# Mutating a minibinder against methylated-DNA--protein-cysteine methyltransferase

The target was methylated-DNA--protein-cysteine methyltransferase.

Target sequence: MKHPDSLVCSRIDSPLGPMLLATSAVGLAGAWFVRGQRDTPDTAAWALAPDHPVLRQAAAQLADYFSGRRNAFGLALDLSHGTAFQQAVWQALLAIPFGQTTSYGTLATRIGRPKAVRALGAAVGRNPIGIIVPCHRVIGADGSLTGYAGGLDRKTALLRIEGVL

Starting binder sequence: MMEEIDRIIAEIMEYARREGNPERYEFFRNMREFLRRKGGRYLPVFLRVARYFSPEYRRLVRRYLRRHGLPLR

Co-folded model of the target and the binder:
Amino acid sequence: MKHPDSLVCSRIDSPLGPMLLATSAVGLAGAWFVRGQRDTPDTAAWALAPDHPVLRQAAAQLADYFSGRRNAFGLALDLSHGTAFQQAVWQALLAIPFGQTTSYGTLATRIGRPKAVRALGAAVGRNPIGIIVPCHRVIGADGSLTGYAGGLDRKTALLRIEGVL
Amino acid sequence: MMEEIDRIIAEIMEYARREGNPERYEFFRNMREFLRRKGGRYLPVFLRVARYFSPEYRRLVRRYLRRHGLPLR
């Protein structure tokens, strides 16, 4: 996935490993695990800005999430780098509440594309803002975790934190 | 309390190494390092997560909880 040249970023710690957060002028544009995650962007051109207000806000809210004090995020997000289809998928992910899951097929139906389940699965896997856009809450119709860009142990941990598993 | 948790995580990591599961080993190594830096505020995360992965990890964590009079949920 390619991101605009204007992003700034910060590194944060988490119980699931170090993360990189990135923001544009519009809002938080990325959250990735630094190691063990597929399809992470090339960040060599991004400036470190650990004091940026959006990055500080995101870091604080993630710390609250991981410590059990927060179930929902209040952050301005920038999903504009996705295709129209990807953005529709990512917006639909945002509607899945903490502690709940949905299937890929149900999600595809919700966006009016019930026959696009494979393409939807690919778009879910390319979610640029991990945890905050909750792609970990999408599972197989049979309850299987199927996949996660950050690895199945992390998906298990997120679902366990949320009381699903 | 934190010394015993650190030993439990080390035991979980060794179990993952013996099972040939390097992803699981790295997962718990990251959590161990994080807990060493951030302390007990995040201990409930570890206890909830570790118990799910296998009966062996669950047994280790439950032994800790029983020894310290903590909830077994």
């Amino acid at each position: 996935m390619k991101h605009p040249d204007s992003l700034v970023c910060s590194r944060i710690d988490s119980p699931l490993g170090p993360m990189l957060l990135a923001t544009s002028a519009v809002g938080l544009a990325g959250a990735w695990f630094v190691r063990g995650q597929r399809d992470t962007p090339d960040t060599a051109a991004w400036a470190l800005a650990p004091d940026h207000p959006v990055l500080r806000q995101a870091a604080a809210q993630l710390a609250d999430y991981f410590s059990g004090r927060r179930n929902a995020f209040g952050l301005a997000l920038d999903l504009s780098h996705g295709t129209a289809f990807q953005q529709a998928v990512w917006q639909a992910l945002l509607a899945i509440p903490f502690g709940q899951t949905t299937s890929y097929g149900t999600l595809a139906t919700r966006i009016g594309r019930p026959k696009a389940v494979r393409a939807l699965g690919a778009a879910v896997g390319r979610n640029p803002i991990g945890i905050i856009v909750p792609c970990h809450r999408v599972i197989g119709a049979d309850g299987s975790l199927t996949g996660y860009a950050g690895g199945l142990d992390r998906k298990t941990a997120l679902l366990r934190i949320e009381g699903v598993l | 309390m934190m010394e015993e948790i650190d030993r439990i995580i080390a035991e979980i990591m060794e179990y993952a190494r013996r099972e040939g599961n390097p992803e699981r080993y790295e997962f718990f190594r990251n959590m161990r390092e994080f807990l060493r830096r951030k302390g007990g505020r995040y201990l409930p995360v570890f206890l909830r997560v570790a118990r799910y992965f296998s009966p062996e990890y669950r047994r280790l964590v439950r032994r800790y909880l029983r020894r310290h009079g903590l909830p077994l949920r």

All structures and outcomes here were computed by a prediction model, not measured, and real binding may differ.

Trial 1. For R24A and V45A in the starting binder, predicted binding was much lower. R24, on the binder's second helix, had formed a salt bridge with target D153, while V45, on its third, had rested against target P15 and I161. Alanine offers neither the charge of the first nor the bulk of the second. The variant had no reliable binding pose, and the starting design remained the running best.

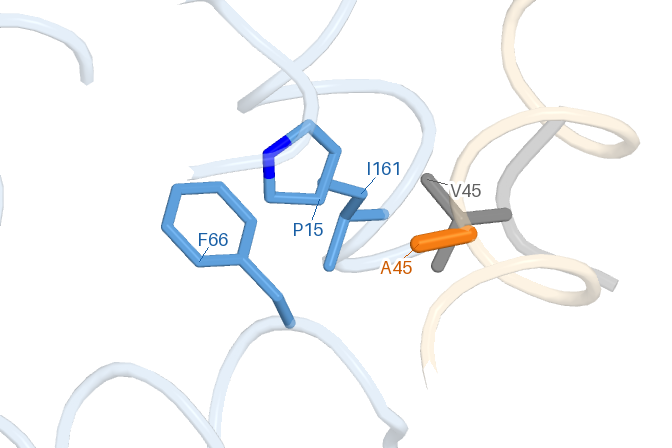
V45A near target P15, F66 and I161, with the old side chain in gray, the new one in orange and target residues in blue. Throughout, dashed lines are the polar contacts of just the one model drawn; only those that persist from model to model count as bonds in the text.

Trial 2. Applied to the running best, R24K and V45Q were predicted to disfavor binding strongly. Lysine kept the positive charge facing target D153 but lacked arginine's broad hydrogen-bonding group. Glutamine brought a polar amide to the greasy surface of target P15 and I161. Either could have been costly, and no dependable pose emerged to separate them.

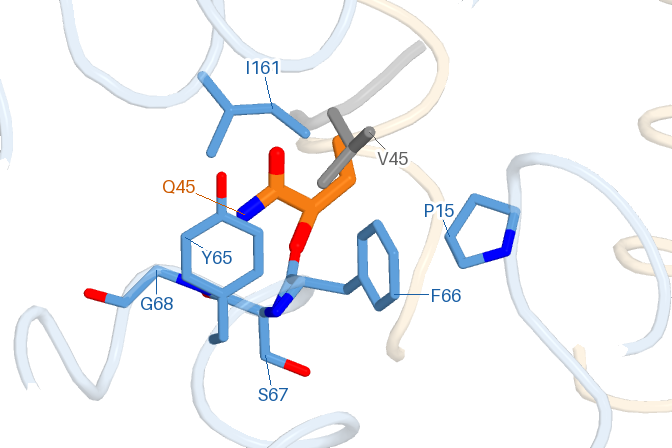
V45Q near target P15, F66, S67 and I161.

Trial 3. Y42R and V49I were assessed together, and the predicted verdict was a large loss. On the binder's third helix, Y42 had lain against target F66 and S67, and V49 against target A157. Arginine replaced a ring with a flexible cation near target R69, while isoleucine added bulk. Repulsion or crowding was conceivable, but the binder's placement was too uncertain to tell.

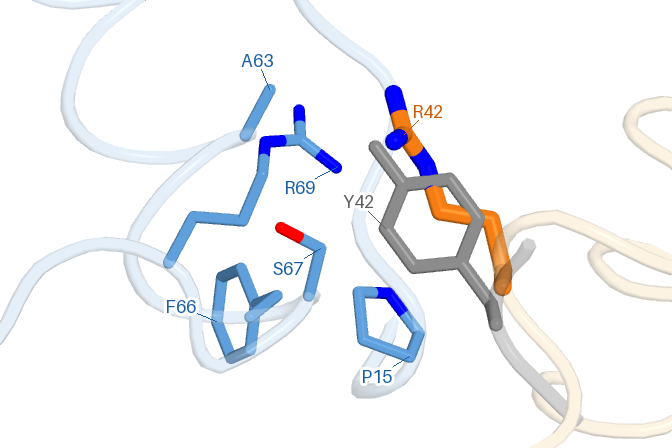
Y42R near target F66, S67 and R69.

Trial 4. F27W and Y42F rendered the binder much less sticky toward the target in the model. F27, on the second helix, had touched target L16, D153, R154 and A157; tryptophan retained only L16 and A157. Phenylalanine at binder position 42 preserved the contacts with target F66 and S67. Binder N30 also left target G17, and binder R48 lost a hydrogen bond to the backbone of target R160. The larger ring may have fitted poorly, though the missing tyrosine hydroxyl could also have mattered.

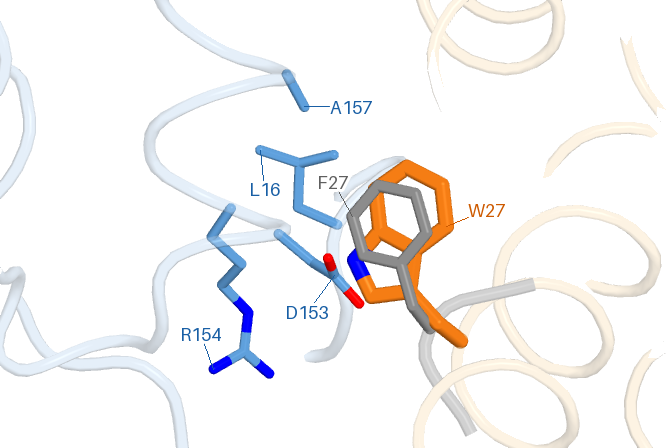
F27W near target L16, D153, R154 and A157.

Trial 5. The binder was changed by Y42K and F53D, and severe impairment of binding was predicted. Two rings on the third helix gave way to charges. Binder F53 had leaned on target D153 and T156, so an aspartate there risked repelling D153, while lysine lacked the flat face that Y42 had presented to target F66. The model could not settle on a pose.

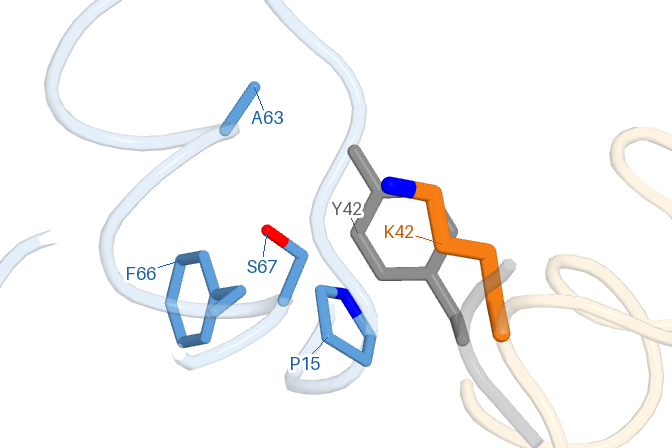
Y42K near target P15, A63, F66 and S67.

Trial 6. For N30V and V49A, computed binding was far lower. Binder N30 had sat against target G17, whereas valine only grazed the target loop from P15 to G17. Alanine at binder position 49 scarcely reached target A157. Binder F27 also lost target A157, binder Y52 lost target L165, and binder R48 lost a hydrogen bond with target R160, suggesting a general loosening.

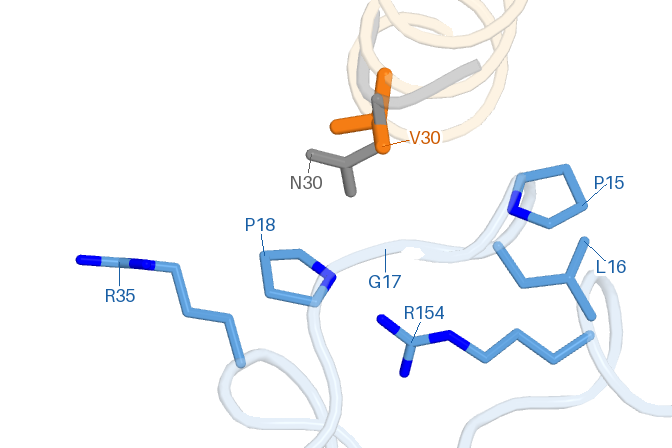
N30V near target P15, L16 and G17.

Trial 7. Applied to the running best, M31F and Y57S favored binding in the prediction. M31, on the second helix, had only brushed target P15 and L16, and phenylalanine settled against both, as suits a ring beside nonpolar side chains. Position 57, on the fourth helix, made no lasting target contact before or after. Binder V45 shifted from target P15 to S67, and binder R48 came to lie against target R160. Neither mutation could be credited alone, and both entered the running best.

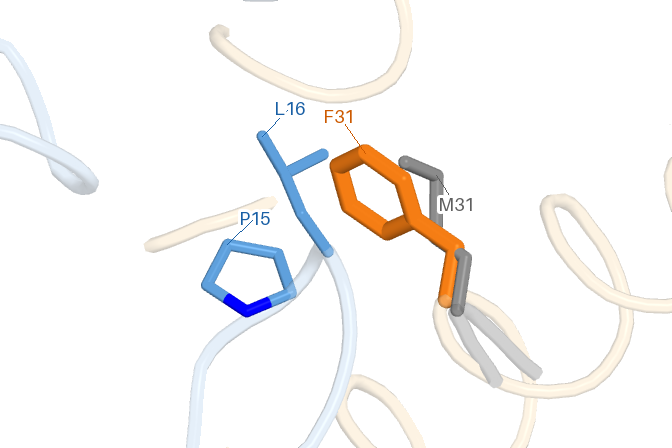
M31F beside target P15 and L16.

Trial 8. Y42I and Y52N were evaluated, with a heavy loss as the computed verdict. Y52, on the binder's third helix, had spread across target T156, R160 and L165, a span that short, polar asparagine would struggle to cover. Isoleucine meanwhile removed the ring facing target F66 and S67. No trustworthy pose resulted, so these explanations remained tentative.

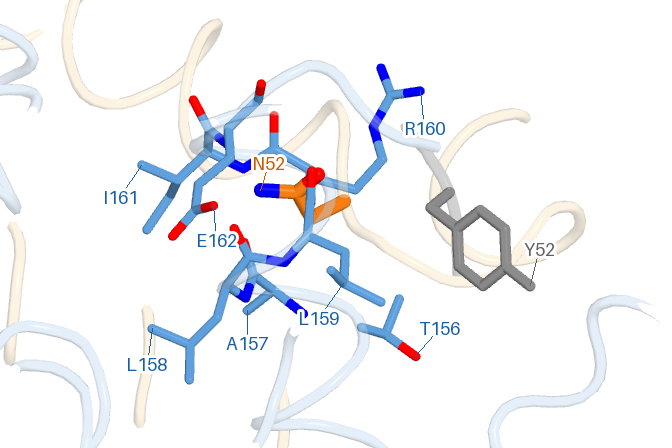
Y52N near target T156, R160 and I161, with the variant laid onto the earlier design's pose.

Trial 9. R24S and F53I were expected to make the binder far less sticky. Both positions had engaged target D153. Serine gave up the salt bridge and hardly reached that residue, while isoleucine kept no steady hold on target D153 or T156. Binder F27, N30 and F31 each lost a contact too. Isoleucine is hydrophobic but branches close to the backbone, so its shape may have been unsuitable.

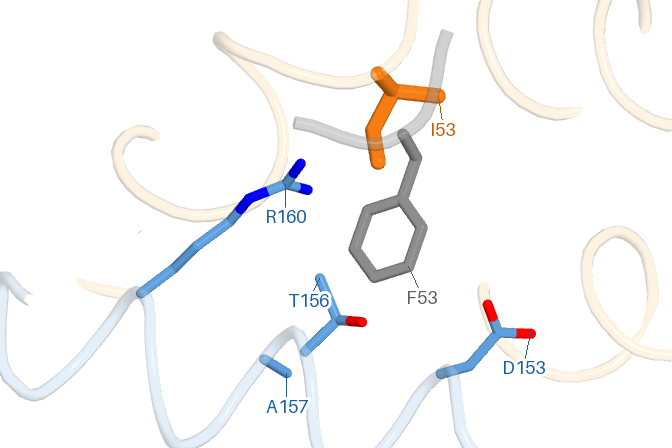
F53I near target D153, T156 and A157.

Trial 10. The binder received V49T and R73A, and modelled binding was greatly impaired. Binder V49 now touched target A157 and I161; threonine kept only A157. Alanine at the binder's C-terminus removed a positive charge near target R160, which should have eased repulsion. Placing threonine's hydroxyl against a nonpolar patch was therefore the more plausible cost, although it was not tested alone.

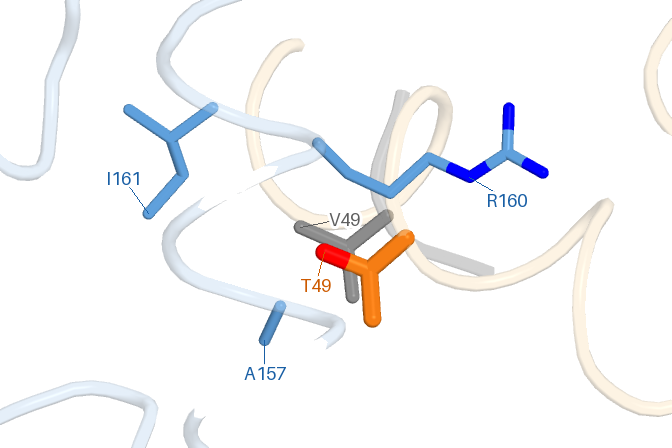
V49T near target A157, R160 and I161.

Trial 11. For F34Y and R48Q, predicted binding was much lower. Tyrosine, on the second helix, covered target D13, S14 and P15 just as phenylalanine had. Glutamine, on the third, kept a backbone hydrogen bond with target R160, but lost arginine's packing against target R160 and I161 and its hydrogen bond to the I161 backbone. The contacts pointed toward position 48 without clearing the added hydroxyl at 34.

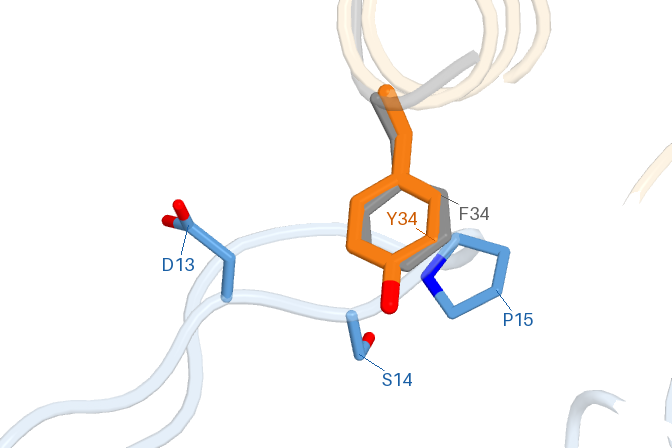
F34Y beside target D13, S14 and P15.

Trial 12. Applied to the running best, E19A and R51D were predicted to favor binding strongly. R51, on the binder's third helix, had held a positive charge near target R160, and aspartate turned that repulsion into a salt bridge. Position 19, on the first helix, had no steady contact in either form. Binder F27, N30 and R48 each gave up a packing contact, a cost the charge reversal plausibly outweighed. Both mutations were carried forward.

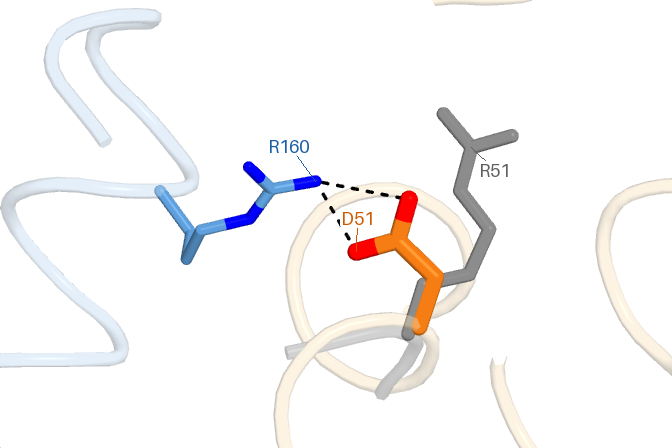
R51D beside target R160.

Trial 13. The reversions A19E and F31M were assessed, and the predicted verdict was neutral. Glutamate again made no lasting contact, and methionine again only skimmed target P15 and L16. Since the advantage survived with E19 restored, R51D was the likely source of the preceding gain. The ring at binder position 31 also appeared dispensable in this background. The running best kept A19 and F31.

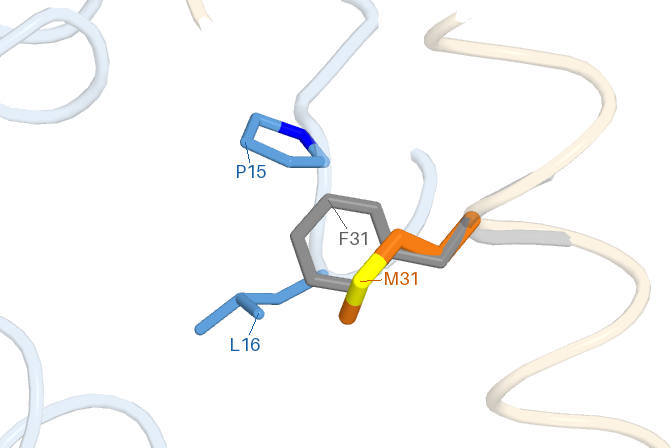
F31M beside target P15 and L16.

Trial 14. F34L and R48E left the binder far less sticky in the model. Leucine still touched target D13, S14 and P15. Glutamate gained a salt bridge with target R160 but lost the hydrogen bond to the backbone of target I161, whose carbonyl it could not donate to. Binder R41 left target S67, while binder Y42 gained target P15. A further acid beside target R160 thus did not guarantee improvement, though the smaller residue at 34 may have shared the blame.

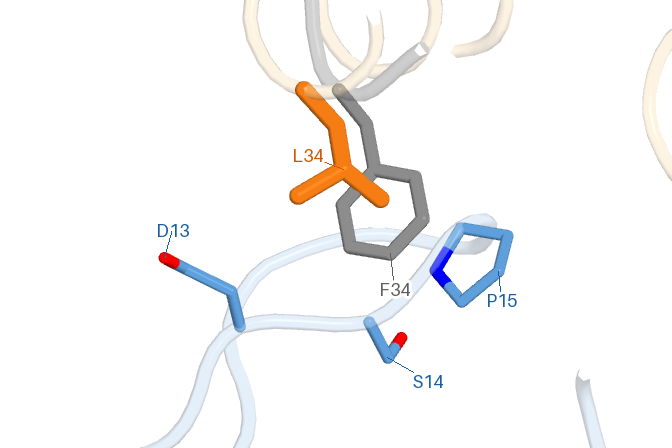
F34L beside target D13, S14 and P15.

Trial 15. The binder was changed by F31L and Y42L, with a steep decline in predicted binding. Leucine at 31 kept target P15 but lost L16, and leucine at 42 kept target S67 but lost F66. Binder R41 and V45 also slipped from target S67 and F66, respectively, although binder F27 and N30 regained contacts. Because methionine had been tolerated at 31, the change at 42 seemed the likelier cause.

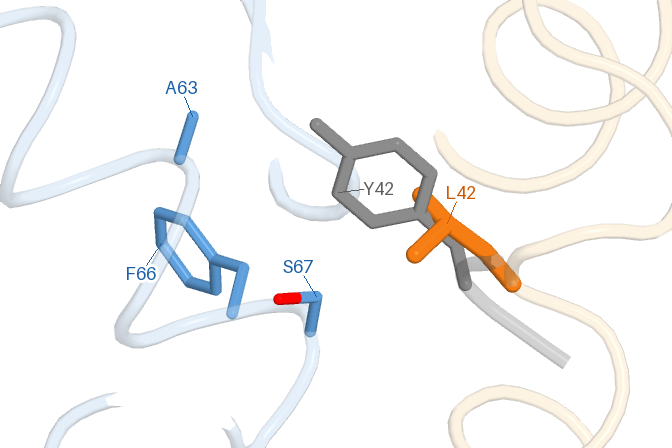
Y42L near target A63, F66 and S67.

Trial 16. For Y42T and F53N, expected binding was far lower. Neither small polar residue held steady contact with the target, and the binder shifted position. Binder R41 lost target S67 and binder V45 lost target F66 and S67, while binder N30 gained target G17. Removing both large side chains probably deprived the third helix of support at either end.

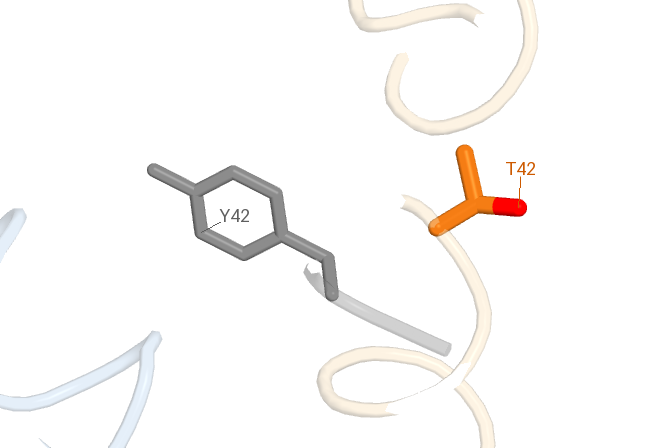
Y42T with the old binder laid onto the new pose and no target residue near enough to be drawn.

Trial 17. Applied to the running best, V45A and D51E were predicted to be binding-neutral and were not kept. Glutamate preserved the salt bridge with target R160, suggesting that charge mattered more than length. Alanine lost target F66 and S67 but retained I161, which binder R48 now also touched. This tolerance of V45A hinted that R24A had been the costlier mutation in the first trial, although the backgrounds differed.

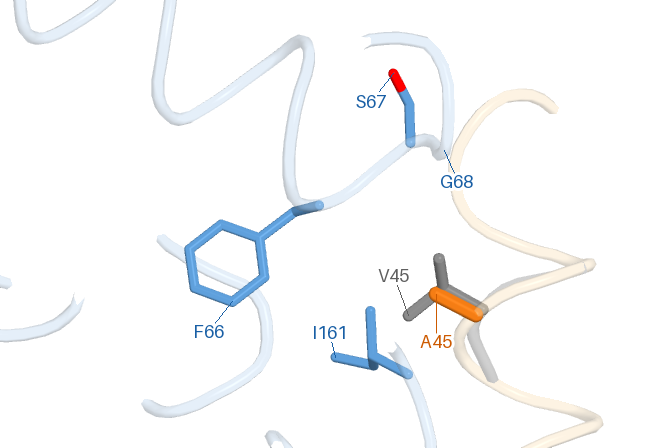
V45A near target F66, S67 and I161.

Trial 18. F31Q and F53L were evaluated, and the computed verdict was no appreciable change. Glutamine traded packing against target P15 and L16 for a hydrogen bond to the P15 backbone. Leucine, unlike isoleucine earlier, maintained contact with target D153 and T156. Binder F27 and N30 gained contacts, while binder Y42 lost target F66 and S67 and binder V45 lost target F66. These shifts may have balanced, and the running best stood.

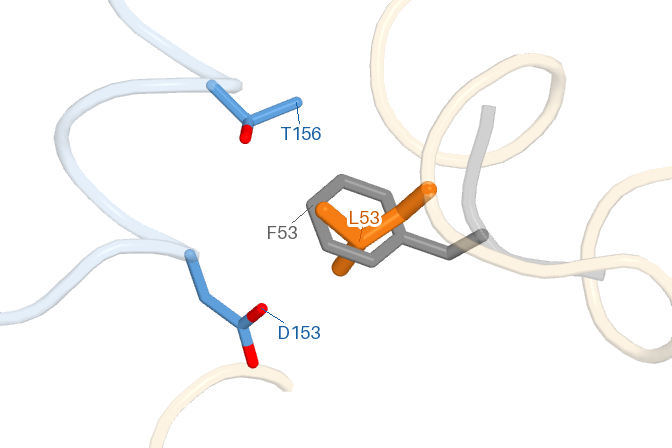
F53L beside target D153 and T156.

Trial 19. F27L and K38H made the binder stickier in the prediction. Leucine released target L16 but stayed against D153 and R154. At the end of the second helix, histidine formed a hydrogen bond with target D13, which lysine had scarcely reached. Binder E23 also came against target G151 and gained hydrogen bonds to the backbone of target L152 and D153. The smaller leucine may have allowed that approach, but the two mutations were not separated, and both were kept.

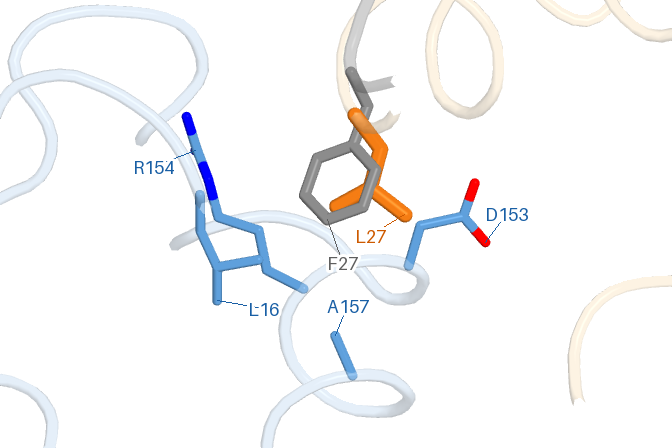
F27L near target L16, D153, R154 and A157.

This last design was the best overall. It carried E19A, F27L, M31F, K38H, R51D and Y57S, and was predicted to bind far better than the start, through a confidently modelled interface.

Final binder sequence: MMEEIDRIIAEIMEYARRAGNPERYELFRNFREFLRRHGGRYLPVFLRVADYFSPESRRLVRRYLRRHGLPLR

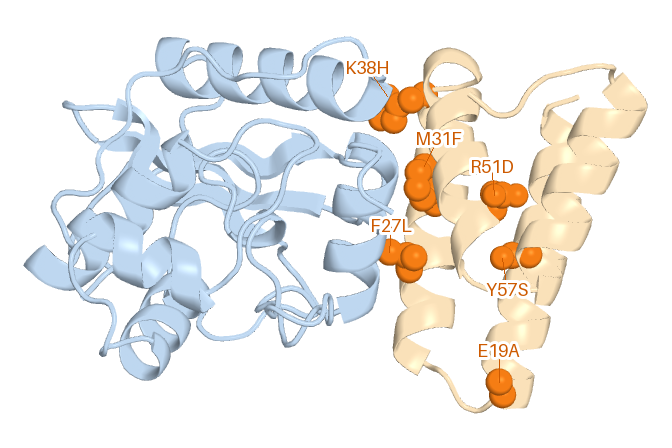
The final complex, with the target in pale blue, the binder in pale orange and side chains that differ from the start as orange spheres.

The predictions favored a binder whose second and third helices combined nonpolar packing with matched charges, although paired mutations left individual preferences provisional. The clearest was for an acid, aspartate or glutamate, at binder position 51 opposite target R160. Arginine at 24 paired with target D153, and R37 and H38 engaged target D13. Arginine at 48, able to donate hydrogen bonds to the target backbone, fared better than variants carrying glutamine or glutamate.

For packing, the predictions favored keeping Y42 against target F66 and S67, V49 against target A157 and I161, and Y52 across target T156, R160 and L165. Binder F34 and N30 covered the target segment from D13 to G17. Phenylalanine or leucine suited position 53, and leucine or phenylalanine suited 27, while positions 31 and 45 allowed some latitude. The features to avoid, by these predictions, were a positive charge at 51, tryptophan at 27, polar or beta-branched residues at 53, and replacement of R24, V49 or Y42, the last of which accompanied a large loss every time it was tried.